The starting design is a 94-residue minibinder that lays its strands and a helix against the flagellar assembly factor FliW from Bacillales. All structures and outcomes here are computed, not measured.

Target sequence: MKIQSTILGQVEASESEILTFEKGLPGFENENNFILLSIEGNEVYQILQSIHSKEIGFVTANPYLFTSDYTFHLDESTVETLNIESEEDIIALAIVTVKEPFNTSTVNLKAPVIINTTSKKAKQCILENTDYPIRYAIDAQLQKDKG

Starting binder sequence: MRVEEDEDGRWAEVEVTDDIEIIVWIEKDDDGELRIWAQVNGLQPVGSSVEDILDWIERAMNSYLEEYEEDNPEIREAKRAALRRIRELLREAQ

Predicted structure:
Amino acid sequence: MKIQSTILGQVEASESEILTFEKGLPGFENENNFILLSIEGNEVYQILQSIHSKEIGFVTANPYLFTSDYTFHLDESTVETLNIESEEDIIALAIVTVKEPFNTSTVNLKAPVIINTTSKKAKQCILENTDYPIRYAIDAQLQKDKG
Amino acid sequence: MRVEEDEDGRWAEVEVTDDIEIIVWIEKDDDGELRIWAQVNGLQPVGSSVEDILDWIERAMNSYLEEYEEDNPEIREAKRAALRRIRELLREAQ
């Protein structure tokens, strides 16, 4: 299938990779179908793209790239909503708040998008029992290495 | 609520709860009209009028507050206070 993205242009993708957000994302409650699109030459960031609205897409990243001991517990309502039957089916994506220049961007480690790779259901979840920041500088490790 | 200025404009950080953060950025364009940018927990709206962005902020906040569930009076007042503070900031910027 062909996907339109303001960020990536026209991209070919498989219908089997469509993710269902039953209540959308916060502020985008009528956007129920997204797909995760790769960015050519970039293994760190991907685009969580609405199937229906080309202008609605979010830069995401694997939160473990920013903190290698990233861990969380999902409450029972989330497990039920996403139809989670095994921890092996769960992945987390962190939403990037894009700024100009890009290196001043932040990633939300507190409220990842949780995806069940088997059911293809997803939602953004706040990790209530953690001290992860809502705004984590994407270059924070680079700053530590320099200083 | 914190209000700060930097070289690109004025912004405010509004905490609704420990887990819900709103950042609002306000400046005037060349015609003297207010421009507002916003994020709620890192999500950003698609560009629109001030009224559309305020509506978006409320919808995003309501979605996050479903995770706190229940008609908790403290949560309801926190939401109202946050929206009131943002509207007040906009009024002061005019």
């Amino acid at each position: 299938m062909k996907i339109q993205s303001t960020i990536l242009g026209q991209v070919e993708a498989s219908e089997s990779e469509i993710l269902t957000f039953e209540k959308g994302l916060p502020g985008f409650e009528n956007e129920n179908n997204f797909i995760l699109l790769s960015i050519e030459g970039n293994e760190v960031y991907q685009i969580l793209q609405s199937i229906h609205s080309k202008e609605i897409g979010f830069v995401t990243a694997n939160p473990y790239l920013f903190t290698s001991d990233y861990t969380f517990h999902l409450d029972e309502s989330t497990v039920e909503t996403l139809n989670i039957e095994s921890e092996e089916d769960i992945i987390a994506l962190a939403i990037v708040t894009v700024k100009e220049p890009f290196n001043t961007s932040t990633v939300n480690l507190k409220a990842p998008v949780i995806i069940n790779t088997t059911s293809k259901k997803a939602k953004q979840c706040i990790l209530e029992n953690t001290d992860y920041p809502i705004r984590y500088a994407i270059d924070a490790q680079l700053q530590k290495d320099k200083g | 609520m914190r209000v700060e200025e930097d070289e690109d404009g004025r912004w405010a950080e509004v905490e609704v709860t420990d887990d819900i953060e709103i950042i609002v950025w306000i400046e005037k364009d060349d015609d003297g009209e207010l421009r507002i940018w916003a994020q709620v927990n890192g999500l950003q709206p698609v560009g629109s009028s001030v009224e559309d962005i305020l509506d978006w902020i409320e919808r995003a906040m309501n979605s996050y507050l479903e995770e706190y569930e229940e008609d908790n009076p403290e949560i309801r007042e926190a939401k109202r206070a946050a929206l009131r503070r943002i509207r007040e900031l906009l009024r002061e910027a005019q």

Binder L43 rests on a hydrophobic patch formed by target P26, F58 and I95. The binder's helix follows the target's P26–E29 loop, while binder E13, D19 and E21 form salt bridges with target R135 or K110.

## Design 1: A60H/Y68H

On the binder's helix, A60 sits against target P26, and Y68 grazes target E128. How does A60H/Y68H compare with the start in predicted affinity?

It falls far short, and no reliable binding pose emerges. Histidine may crowd the target loop at binder position 60, though either change could be responsible.

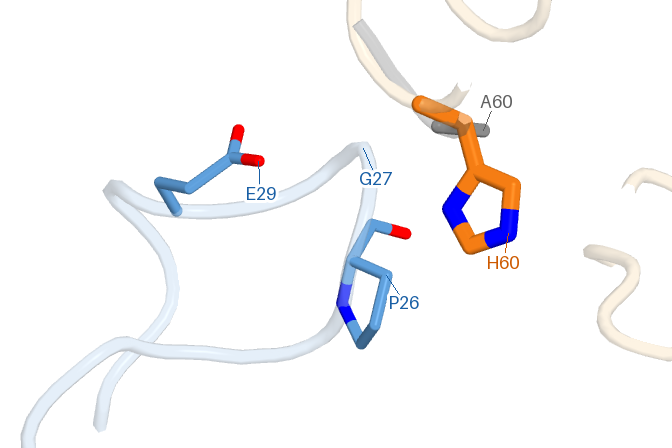
A60H beside target P26, G27 and E29, with the old side chain gray, the new one orange and target residues blue. Dashes in these pictures mark polar contacts in a single prediction; the text follows the consensus of the predictions, so the two can differ.

## Design 2: P45L

Binder P45, in the fifth strand, only brushes target F28. Does P45L raise predicted binding?

It does, and the change is carried forward. Leucine packs against target F28, probably covering the aromatic ring well enough to outweigh contacts lost elsewhere.

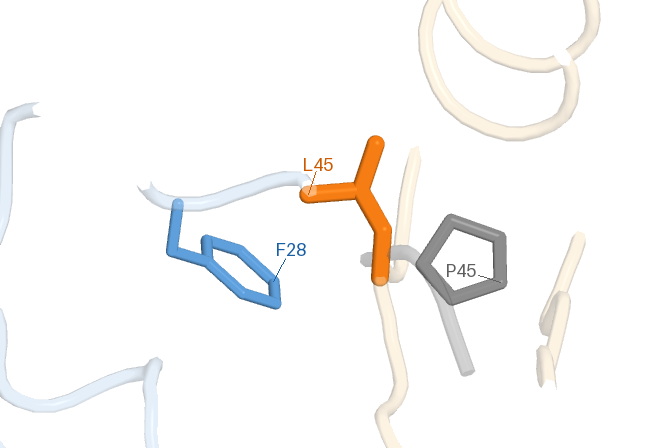
P45L beside target F28.

## Design 3: Y64E

The binder's helical Y64 lies against target P26, Q124 and I126 and hydrogen-bonds to Q124. Is Y64E harmful or helpful to the modelled complex?

Very harmful, leaving the pose uncertain. Glutamate likely suffers from losing the ring and bringing charge to a largely nonpolar surface.

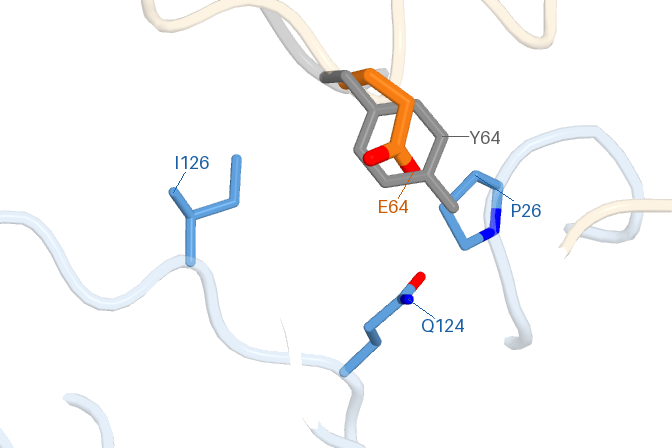
Y64E laid onto the earlier pose, with target P26, Q124 and I126.

## Design 4: L43N

Binder L43, in the fifth strand, nestles against target P26, F58 and I95. Does L43N strengthen the binder's predicted hold?

No, predicted binding gets far weaker, with no dependable pose. This greasy patch probably cannot replace the hydrogen bonds that asparagine makes with water.

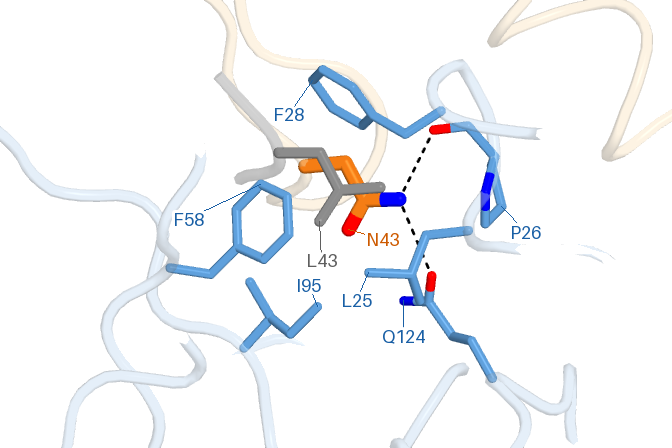
L43N among target P26, F58 and I95.

## Design 5: E15V/A60L

Binder E15, in the second strand, forms a salt bridge with target R135, while binder A60 now only skims target P26 and G27. What is the computed outcome of E15V/A60L?

A large reduction. Valine contacts target R135 without pairing charges, leucine presses on target P26 and G27, and binder Y64 loses its packing on P26. Either the missing salt bridge or crowding at the loop could explain the loss.

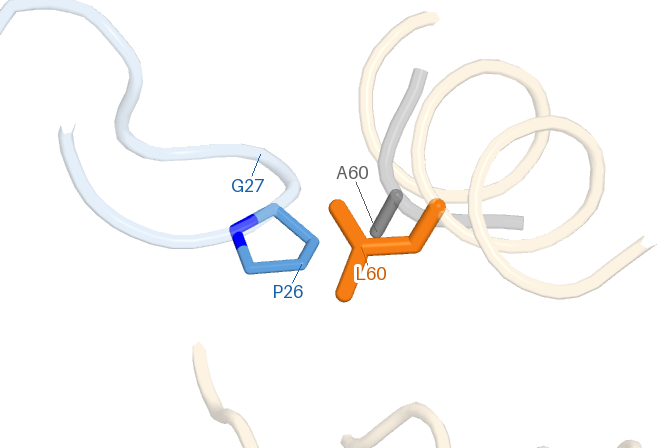
A60L beside target P26 and G27.

## Design 6: L43I

L43I reshapes the binder side chain resting on target P26, F58 and I95. How does its predicted affinity compare with that of the best design so far?

It falls far short. Isoleucine keeps target F58 and I95 and reaches F28 and Q124, but loses P26. The patch seems to need leucine's shape as well as its hydrophobicity.

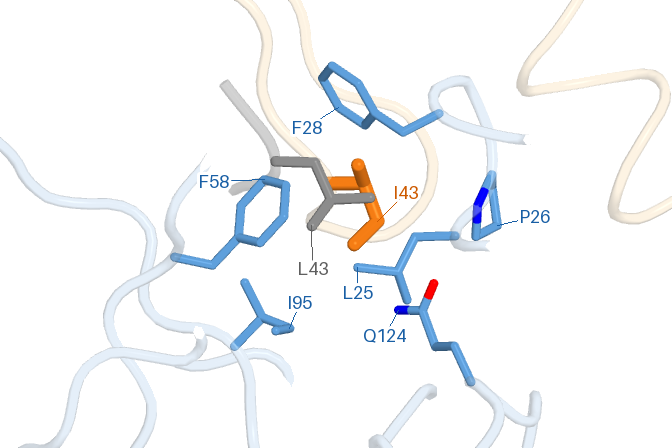
L43I among target P26, F28, F58, I95 and Q124.

## Design 7: Y64N

Y64N puts a short amide where the binder's tyrosine meets target P26, Q124 and I126. Does it raise predicted binding?

It doesn't; it lowers it sharply. Asparagine scarcely reaches target P26 and I126, and the hydrogen bond to Q124 disappears. It is probably too short to span this surface.

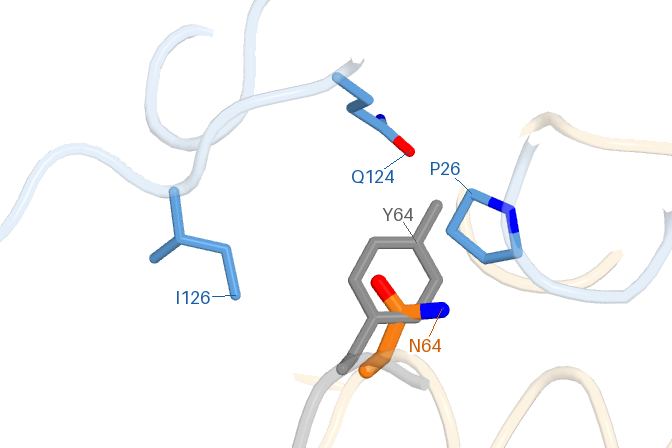
Y64N beside target P26, Q124 and I126.

## Design 8: R59Q/Y64M

Binder R59, on the helix, hydrogen-bonds to target G27's backbone and pairs with target E29. Binder Y64 covers target P26, Q124 and I126. Is R59Q/Y64M predicted to be harmful or helpful?

Severely harmful, and no convincing pose is found. Methionine may be a poor substitute for tyrosine's ring and hydroxyl, but removing arginine could also contribute.

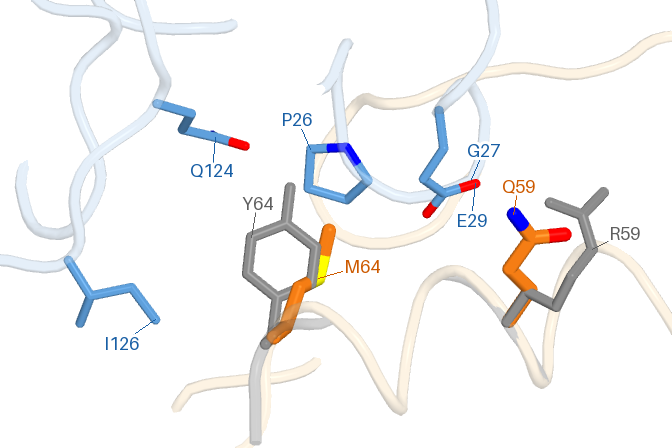
R59Q/Y64M laid onto the earlier pose, with target P26, G27, E29, Q124 and I126.

## Design 9: N41D

In a binder loop, N41 lightly touches target I95, T97, N108 and I134. Does N41D strengthen the modelled hold?

No, it becomes much weaker, and the binder cannot be placed reliably. Aspartate is about the same size, so the added charge or the lost hydrogen-bond donor is the likely cost.

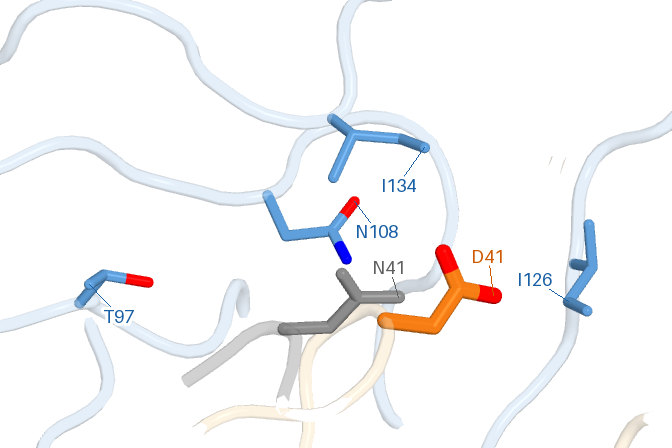
N41D near target T97, N108 and I134.

## Design 10: N41M/A60E

Binder N41 borders target T97 and N108, and binder A60 skims target P26 and G27. What is the predicted outcome of N41M/A60E?

A steep reduction, with no trustworthy pose. Both longer side chains may lack room, although their effects cannot be separated.

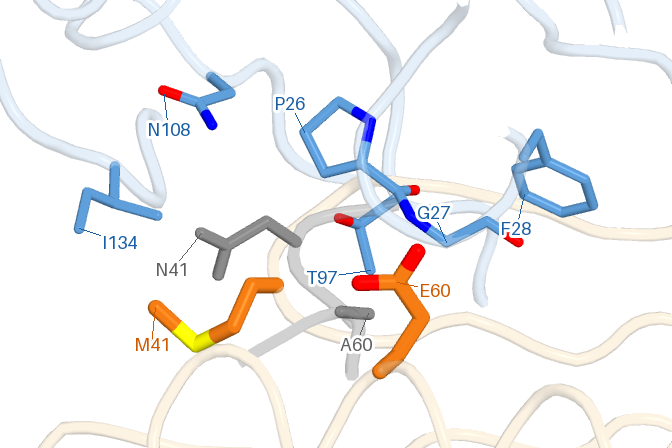
N41M/A60E near target P26, G27, T97 and N108.

## Design 11: N41Y

N41Y places an aromatic ring where the binder's asparagine grazes target I95, T97, N108 and I134. How does its predicted affinity compare with that of the best design so far?

It falls far below, again without a settled pose. Taken with the other replacements, this suggests that the site needs a small, neutral amide, despite its light contacts.

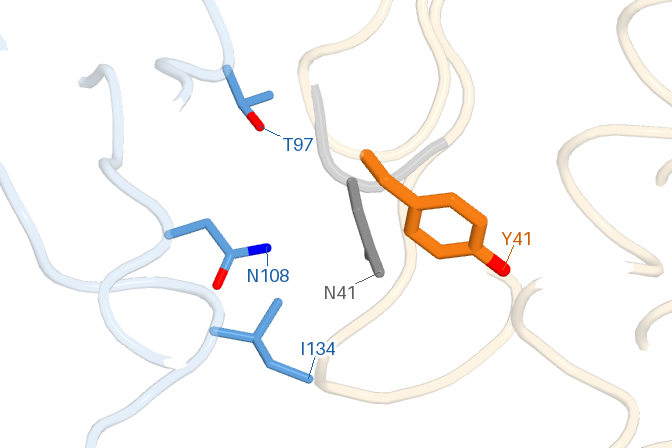
N41Y near target T97, N108 and I134.

## Design 12: I23D

Binder I23, in the third strand, just reaches target T97 and K99. Does I23D raise predicted binding?

It doesn't; the prediction is about flat, and the change is not kept. Aspartate contacts target T97 and forms salt bridges with K99 and R135. The cost of stripping water from these charges may cancel their attraction.

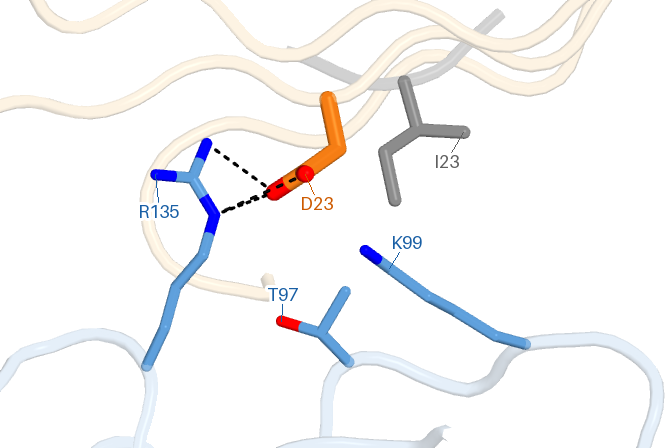
I23D beside target T97, K99 and R135.

## Design 13: Q44M/R59M

Binder Q44, in the fifth strand, brushes target F28 and F58, while binder R59 engages target G27 and E29. Is Q44M/R59M harmful or helpful to the modelled complex?

Harmful. Both methionines make only glancing contacts, arginine's hydrogen bond and salt bridge vanish, and binder D19 loses its bridge to target K110. These polar losses are a plausible cause, though neither change is tested alone.

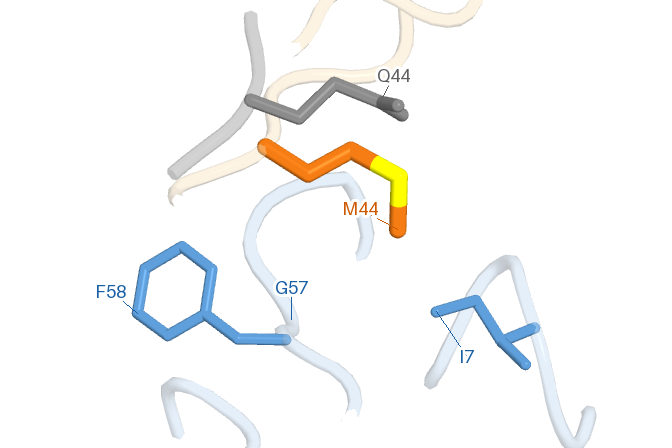
Q44M near target I7, G57 and F58.

## Design 14: Q44V

Q44V shortens the binder side chain that skirts target F28 and F58. Does it strengthen the predicted hold?

No, that stays roughly where it was, and glutamine remains. Valine touches the same residues just as lightly, suggesting that this side chain contributes little.

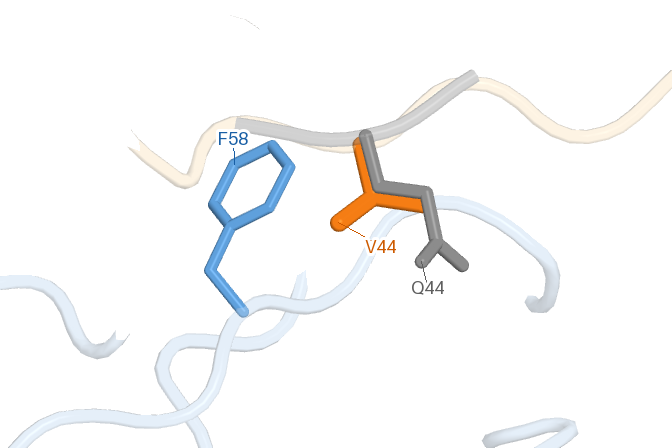
Q44V beside target F58.

## Design 15: I23V/Y68F

Binder I23 grazes target T97 and K99, while binder Y68 has no consistent partner. What is the computed outcome of I23V/Y68F?

An improvement, and both changes are kept. Valine settles against target T97, and phenylalanine against target K110 and I126. Binder W11 and E13 gain packing on target K99, and binder W37 on target V98, although binder Y64 loses target I126. Better nonpolar packing probably helps, but neither change can take sole credit.

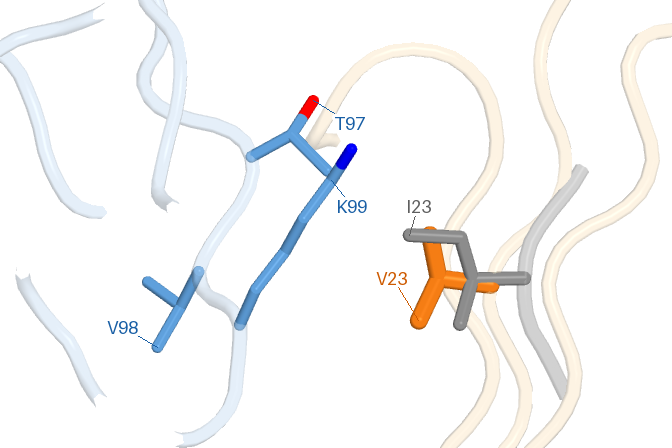
I23V beside target T97, V98 and K99.

## Design 16: E67M

The binder's helical E67 leans on target I126. How does E67M compare with the best design so far in predicted affinity?

It outperforms it and is kept. Methionine contacts both target P26 and I126, and binder F68 now reaches target I134. A flexible, uncharged side chain likely suits this hydrophobic surface better than glutamate.

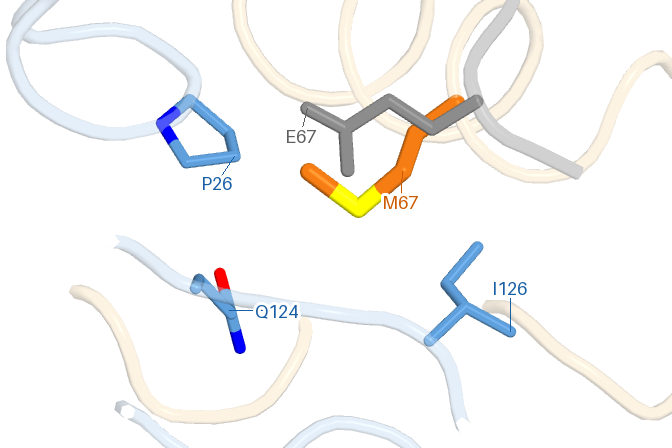
E67M beside target P26, Q124 and I126.

## What FliW wants from a binder

The best design overall carries I23V/P45L/E67M/Y68F. Its interface is confidently modelled, and its predicted binding is far better than the start's.

Final binder sequence: MRVEEDEDGRWAEVEVTDDIEIVVWIEKDDDGELRIWAQVNGLQLVGSSVEDILDWIERAMNSYLEMFEEDNPEIREAKRAALRRIRELLREAQ

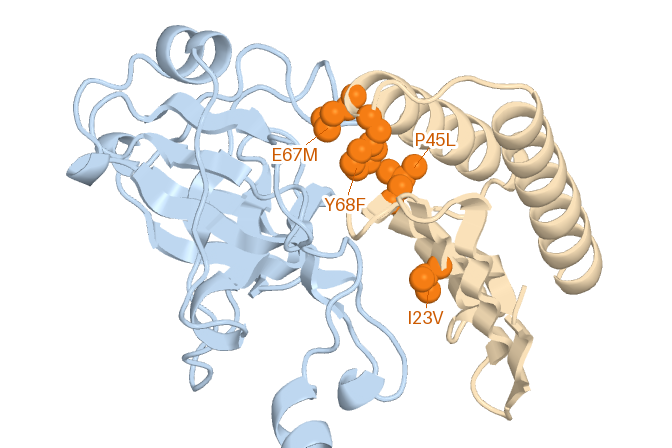
The final complex, with the target pale blue, the binder pale orange and side chains that differ from the start as orange spheres.

The predictions favor an interface built on binder L43 and Y64: leucine against target P26, F58 and I95, and tyrosine covering target P26 while hydrogen-bonding to target Q124. They reward extending the nonpolar surface, with binder L45 on target F28 and binder M67 on target P26 and I126. Binder V23 and F68 are favored as a pair.

They also favor keeping binder N41 and, less certainly because these were changed only alongside other residues, a small A60 and the polar contacts of R59. They argue against reshaping the leucine at binder position 43, putting short polar or charged side chains at 43 or 64, and adding bulk or negative charge at 41. Extra salt bridges from binder position 23 bring no clear predicted gain.